# Substitutions in a minibinder for a ubiquitin-like protease family protein

The target was a ubiquitin-like protease family profile domain-containing protein from leotiomyceta.

Target sequence: MVRNKNRLYVALYPTGGGNNEAPRYHWGLLVGPKVEGTSEVPGTRYHVKNNPIDGWVYEELPVRDVRTTNSLLARVLIGKVENDARLKNTFRGVPVIQNDPNWRCRTWVTNAVAAIARDGKSVGTAELDWDKIEATARQYVSSKSAAGRYQNAVDFLGPKPTWDMLENREIVS

Starting binder sequence: DAIRNFVLKAIGLPLPNHYKLVLKYIFEEEKELLVRLIRKYIGDREKLKELVSKWIPGMTDEELDIAVDAFIAGVEEIERQ

Co-folded model of the target and the binder:
Amino acid sequence: MVRNKNRLYVALYPTGGGNNEAPRYHWGLLVGPKVEGTSEVPGTRYHVKNNPIDGWVYEELPVRDVRTTNSLLARVLIGKVENDARLKNTFRGVPVIQNDPNWRCRTWVTNAVAAIARDGKSVGTAELDWDKIEATARQYVSSKSAAGRYQNAVDFLGPKPTWDMLENREIVS
Amino acid sequence: DAIRNFVLKAIGLPLPNHYKLVLKYIFEEEKELLVRLIRKYIGDREKLKELVSKWIPGMTDEELDIAVDAFIAGVEEIERQ
């Protein structure tokens, strides 16, 4: 029997340092349920975040709803989770580097996806090619931004755009 | 609440849209750090601008003044409660 496997997403959030032609995002990972009803859809965010006092800080954050935080720009579904505890332990093992001007949250996410691939046992059906993930995610957010998806206050309420790389379709507009 | 009010106010700021989104992110996701930073440096505007500039690189000095004022106002609203 196939169980209801959690889903692994790449998530993009706003950050500074870019421009309209070369936008920069904050990158993270979300794990949430396969079935997303109309009520709150709890899950977990895994990322490193930067602040001017503490530098880069690893965070596992339980979130009330993986679809809807006001700051989320988009999710990209990249995999089906086979072993949640193993996946979490993989994330905890990814190094967080301080004092490297070329290292940032995206670097952590890139390395986390590579670590998932090397481990081979925490996810099943998955897209783990970072170049494809990054290109898809950037194009998706760019097209949504160009369409005005993030212009008005109401655009930040409710579920955020979600692309499914496994089935190659939009599942939330 | 103060987060929703800040998000609505940030959309109306005279800033490029991507900076408005970043202000929203910081206020929504880093509220406690922002409150600590504002409280500590409210009397030293140049230091506050320096730290915000590190947090959000690429803003002009005028844009930085707008962002700092918005964060101060947002923190003051939180503390009014």

None of these binders was made or tested, so every structure and binding effect is a prediction.

## Contacts across three helices

The Lys54Val mutant, modelled with the target, seemed to bind much like the starting design, which remained the reference, meaning the best design so far. In the binder's third helix, lysine had only grazed target Pro52. Valine packed against that proline, to no evident benefit.

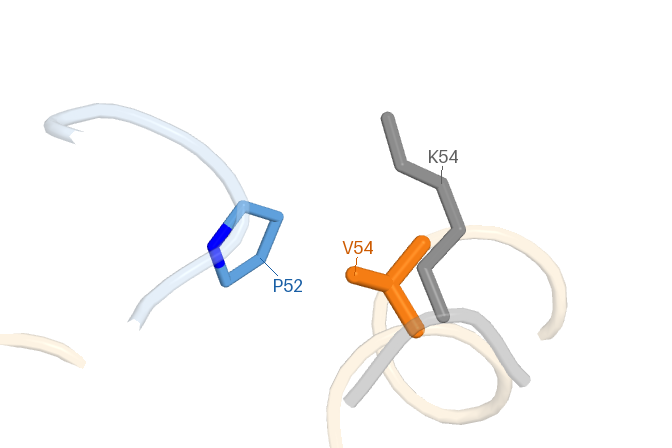
Lys54Val beside target Pro52, with the old side chain in gray, the new one in orange and the target in blue. In every panel, a dashed line is a polar contact in that particular model; the text goes by what most predictions agree on, which may be fewer bonds.

As for Glu29His, the binder ended up with far worse predicted binding. The glutamate, in the second helix, had formed a salt bridge with target Arg45. With histidine the binder could not be placed reliably, leaving the cause uncertain, though the bulky ring may have fitted poorly.

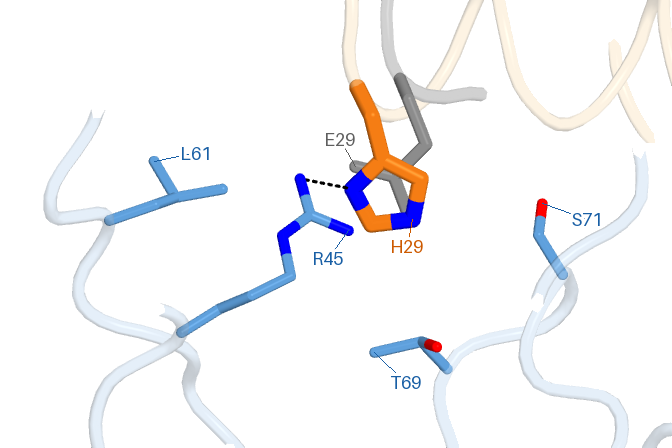
Glu29His with target Arg45, Leu61, Thr69 and Ser71.

On the next prediction, Ile11Phe would make binding stronger. Isoleucine in the first helix had rested against target Ala153 and Phe156. Phenylalanine kept both and also reached target Gln151 and Asn152, suggesting that its broad ring covered this patch more fully. This mutant became the reference.

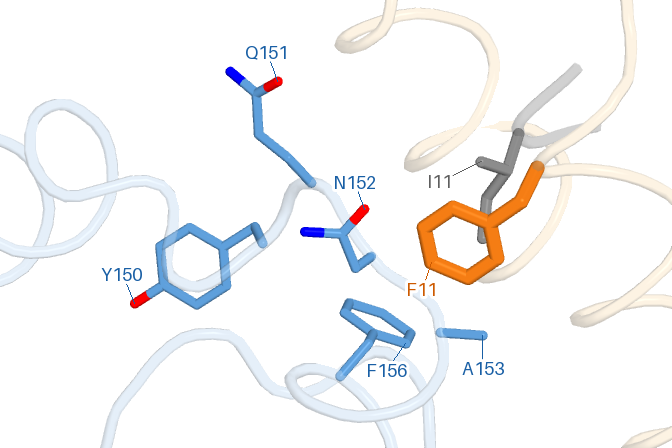
Ile11Phe with target Tyr150, Gln151, Asn152, Ala153 and Phe156.

## The second helix and its neighbours

Modelled in the complex, Leu21Phe+Tyr25Asn appeared to be a weaker binder. Binder position 21 kept target Phe156 but exchanged Pro14 and Tyr150 for Ser71. Position 25 left target Tyr13, Pro14 and Ser71 to hydrogen-bond with the backbone of Asn70. The whole binder shifted, and its Phe11 lost much of its packing. This pair alone could not show which substitution was responsible.

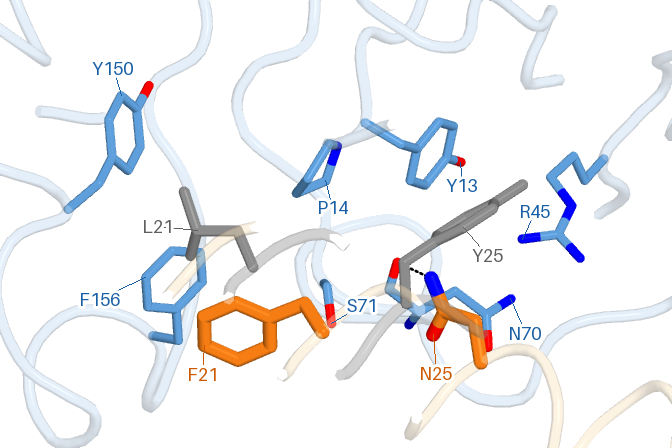
Leu21Phe+Tyr25Asn among target Tyr13, Pro14, Asn70, Ser71, Tyr150 and Phe156.

With Asn17Tyr+Lys54Ile, predicted binding ended up worse. Tyrosine in the second helix packed against target Tyr150, which asparagine had only brushed, while isoleucine skimmed target Asn50 and Pro52. Binder Phe11 lost its contact with target Gln151, so the pair may have disturbed existing packing.

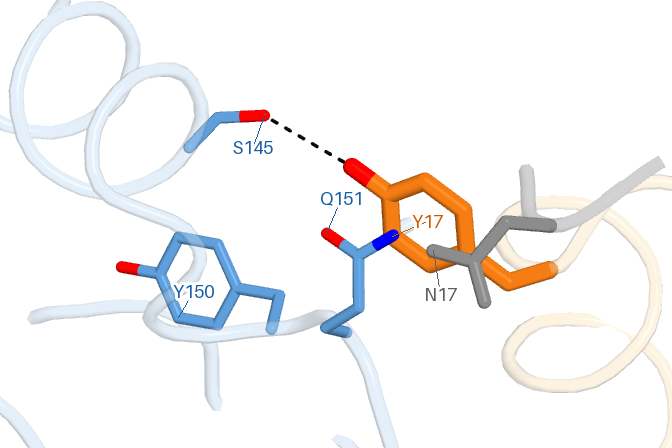
Asn17Tyr with target Ser145, Tyr150 and Gln151.

By the prediction for Leu51Pro, binding would stay about the same. Leucine in the third helix had lain against target Pro52, which the new proline hardly reached, and binder Leu37 lost contact with target Ile53. Proline often disrupts helices, and the contacts did not explain its tolerance here.

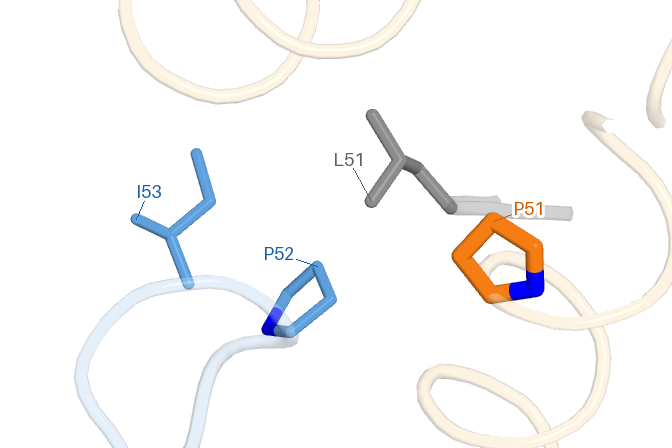
Leu51Pro near target Pro52 and Ile53.

The modelled Glu28His mutant looked like a weaker binder. This second-helix glutamate had hydrogen-bonded to the backbone of target Asn70 and Ser71, and to the serine's side chain. Histidine kept only the packing against Asn70. A carboxylate can accept several hydrogen bonds at once, an arrangement the ring probably could not reproduce.

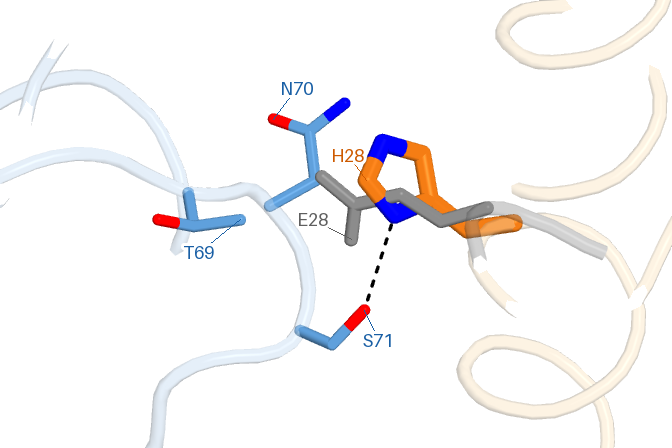
Glu28His beside target Thr69, Asn70 and Ser71.

As for Tyr25Gly+Lys54Leu, the binder was predicted to bind about as well as before. Glycine gave up the tyrosine's packing against target Tyr13 and Pro14 and scarcely met Ser71. Leucine, like lysine, only grazed target Pro52. Binder Leu33 gained contact with target Ile53, but whether that compensated for the missing ring was unclear.

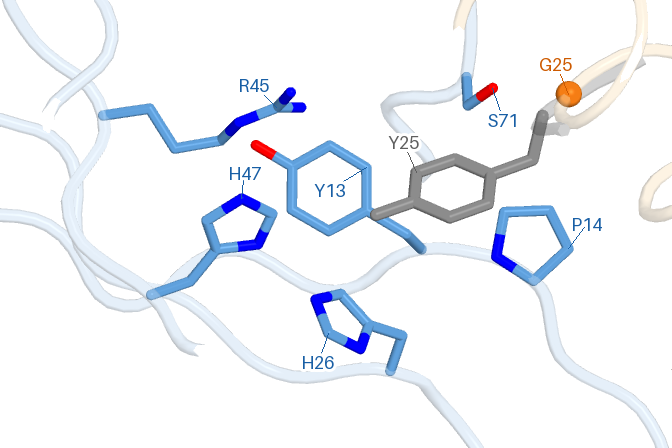
Tyr25Gly with target Tyr13, Pro14, His26 and Ser71.

According to the prediction, Arg4Met would make little difference to binding. Neither side chain held a lasting contact with the target from this first-helix position, which probably explained why removing the charge mattered so little.

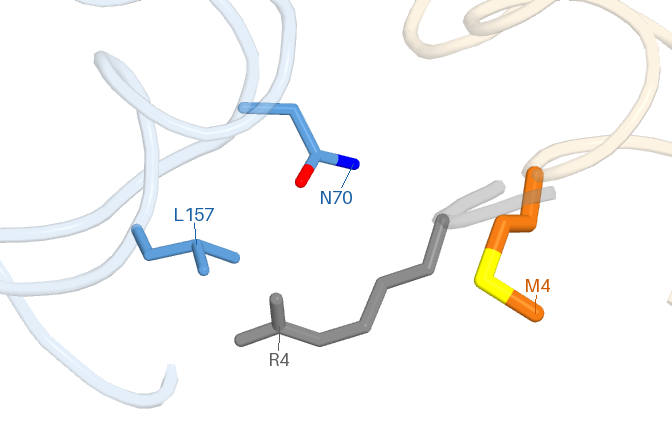
Arg4Met with target Asn70 and Leu157.

Tyr25Asn alone, modelled with the target, seemed no different as a binder. Asparagine lost the ring's contacts with target Tyr13 and Pro14 but packed against Ser71 and hydrogen-bonded to it. The ring again looked dispensable, which pointed to Leu21Phe, alone or in combination, as the trouble in the earlier pair.

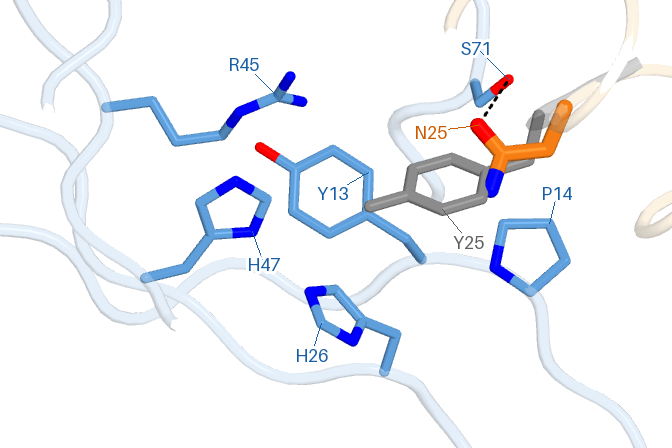
Tyr25Asn with target Tyr13, Pro14, His26 and Ser71.

## Around target Phe156, Pro52 and Lys49

With Ile3Lys+Lys24Ile, the binder ended up with far better predicted binding. Position 3, in the first helix, only brushed target Asn70 before and after. In the second helix, Ile24 kept the lysine's contact with target Phe156 and added Asn70. Binder Arg4 and Val7 also settled against target Leu157, and binder Phe11 reached target Tyr150.

A nonpolar side chain beside the target's Phe156 ring plausibly helped both helices sit closer, but neither substitution was tried alone. Both were carried forward in the new reference.

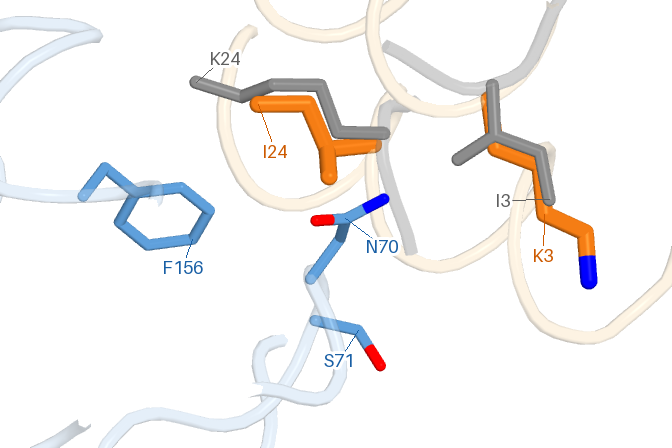
Ile3Lys+Lys24Ile with target Asn70, Ser71 and Phe156.

On its prediction, Trp55Phe would leave binding about the same. The third-helix tryptophan had covered target Asn51 and Pro52, whereas the smaller ring only skimmed target Gly16. Binder Glu30 lost its salt bridge to target Lys49, while binder Ile24 and Glu28 gained contacts with target Ser71, perhaps offsetting the losses.

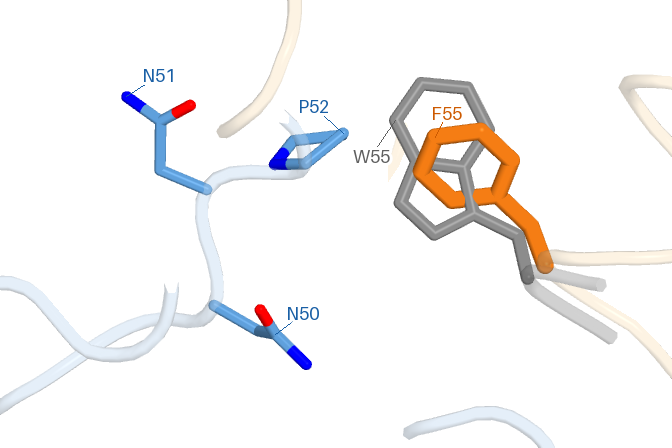
Trp55Phe near target Asn50, Asn51 and Pro52.

The Glu29Pro mutant, once modelled, appeared to be a far weaker binder. Glutamate had paired with target Arg45, hydrogen-bonded to Ser71 and used its own backbone to bond with Lys49. No reliable binding arrangement emerged for proline, which lacks a backbone amide hydrogen and may have distorted this stretch of the second helix.

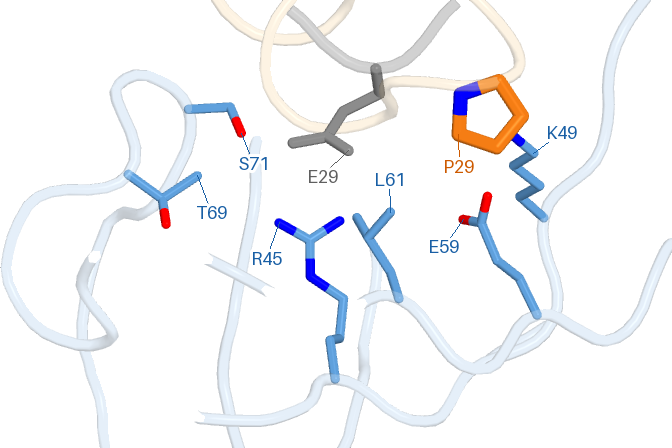
Glu29Pro laid onto the reference's pose, with target Arg45, Lys49, Glu59 and Ser71.

As for Leu21Phe alone, predicted binding ended up far worse. Leucine had nestled among target Pro14, Tyr150 and Phe156, and the mutant could not be positioned with confidence. Together with the earlier shift of Leu21Phe+Tyr25Asn, this suggested a hydrophobic pocket too tight for an aromatic ring.

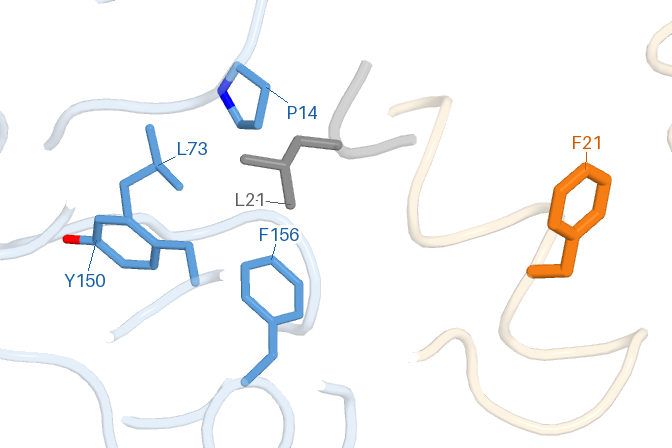
Leu21Phe laid onto the reference's pose, with target Pro14, Leu73, Tyr150 and Phe156.

Glu29Val, on this prediction, would strengthen binding. Valine gave up the salt bridge to target Arg45 and the hydrogen bond to Ser71, but kept the backbone bond to Lys49 and packed against that residue. Binder Glu28 gained a hydrogen bond to target Ser71, and binder Glu30 gained one to target Asn51. A compact nonpolar side chain may have left these acidic neighbours better placed. This mutant became the reference.

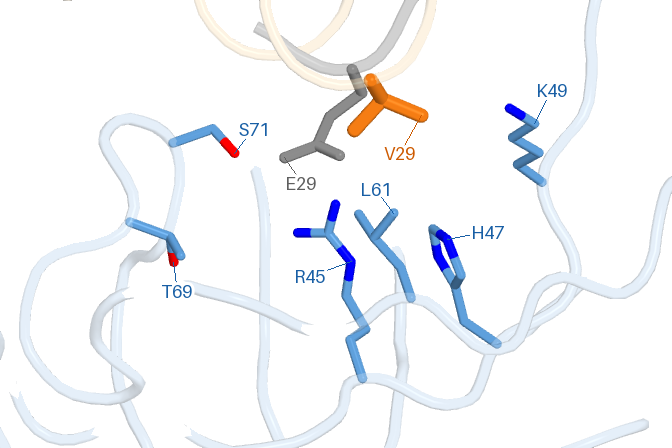
Glu29Val among target Arg45, His47, Lys49 and Ser71.

Modelled in the complex, Val29Asp seemed a weaker binder. Aspartate restored the links to target Arg45 and Ser71 but lost those to Lys49, and binder Glu28 lost its hydrogen bonds to target Ser71. The adjacent acids may have competed for that serine, at a cost the salt bridge did not repay.

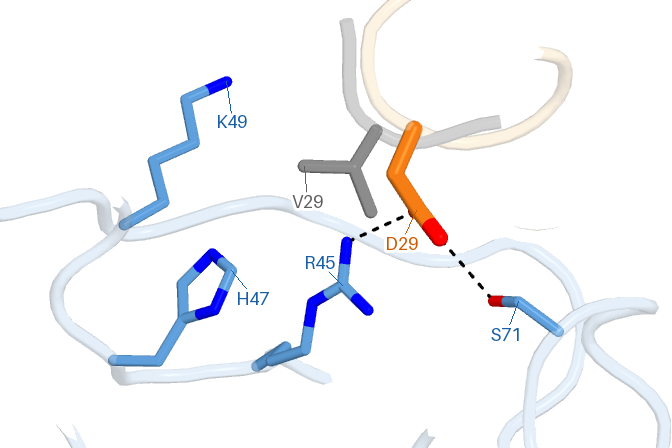
Val29Asp among target Arg45, His47, Lys49 and Ser71.

With Lys54Gln, the binder ended up with about the same predicted affinity. In this reference the lysine lay against target Pro52, and glutamine did likewise, so the contact apparently needed no positive charge.

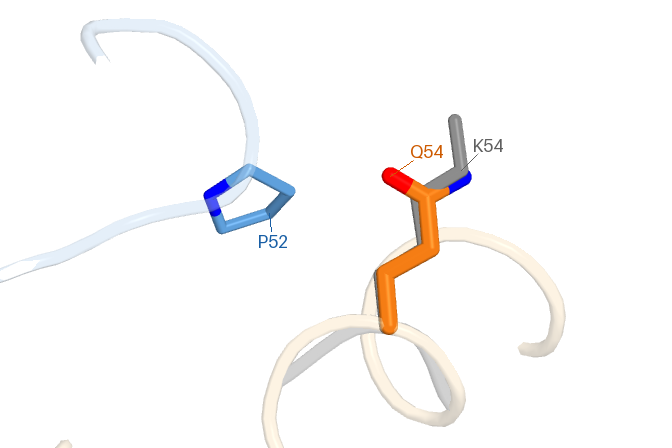
Lys54Gln beside target Pro52.

By the prediction for Asn17Leu+Glu30Asp, binding would be weaker. Leucine could not replace the asparagine's hydrogen bond to the backbone of target Tyr150, and binder Phe11 also lost contact with that tyrosine. Aspartate kept the salt bridge to target Lys49 but, being shorter than glutamate, no longer reached Asn51. Either substitution, or both, could have been responsible.

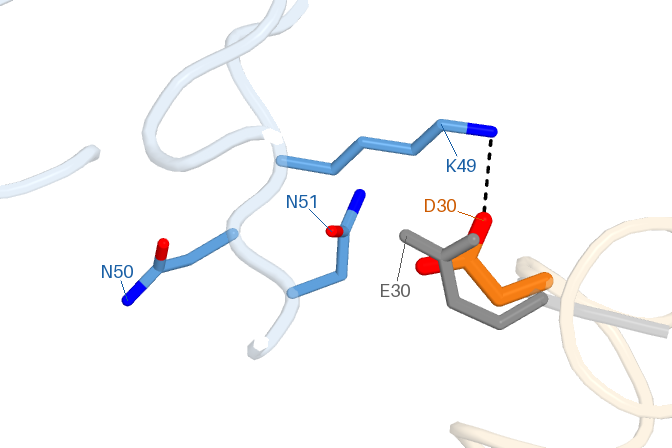
Glu30Asp with target Lys49, Asn50 and Asn51.

## The whole interface

The best design overall carried Ile3Lys+Ile11Phe+Lys24Ile+Glu29Val. It was predicted to bind far better than the start, with a confidently modelled interface.

Final binder sequence: DAKRNFVLKAFGLPLPNHYKLVLIYIFEVEKELLVRLIRKYIGDREKLKELVSKWIPGMTDEELDIAVDAFIAGVEEIERQ

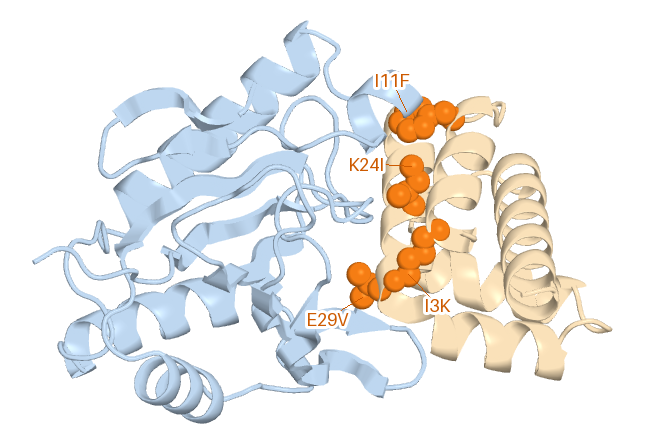
The final complex, with the target in pale blue, the binder in pale orange and side chains that differ from the start as orange spheres.

The predictions favored well-fitted hydrophobic side chains around target Tyr150 and Phe156: an aromatic ring at binder position 11, leucine at 21, and isoleucine at 24, the last assessed only alongside lysine at 3. Further along the second helix, they favored a small nonpolar residue between two glutamates. In the best design, binder Glu28 engaged target Arg45 and Ser71, binder Val29 rested on target Lys49, and binder Glu30 spanned target Lys49 and Asn51. Keeping binder Asn17 and Glu30 also looked preferable, though that evidence came only from double mutants.

Binder positions 4, 25, 51, 54 and 55 tolerated substitutions, even though all touched the target in the final model. The choices to avoid, on these predictions, were phenylalanine at 21, histidine at 28, and histidine, proline or aspartate at 29.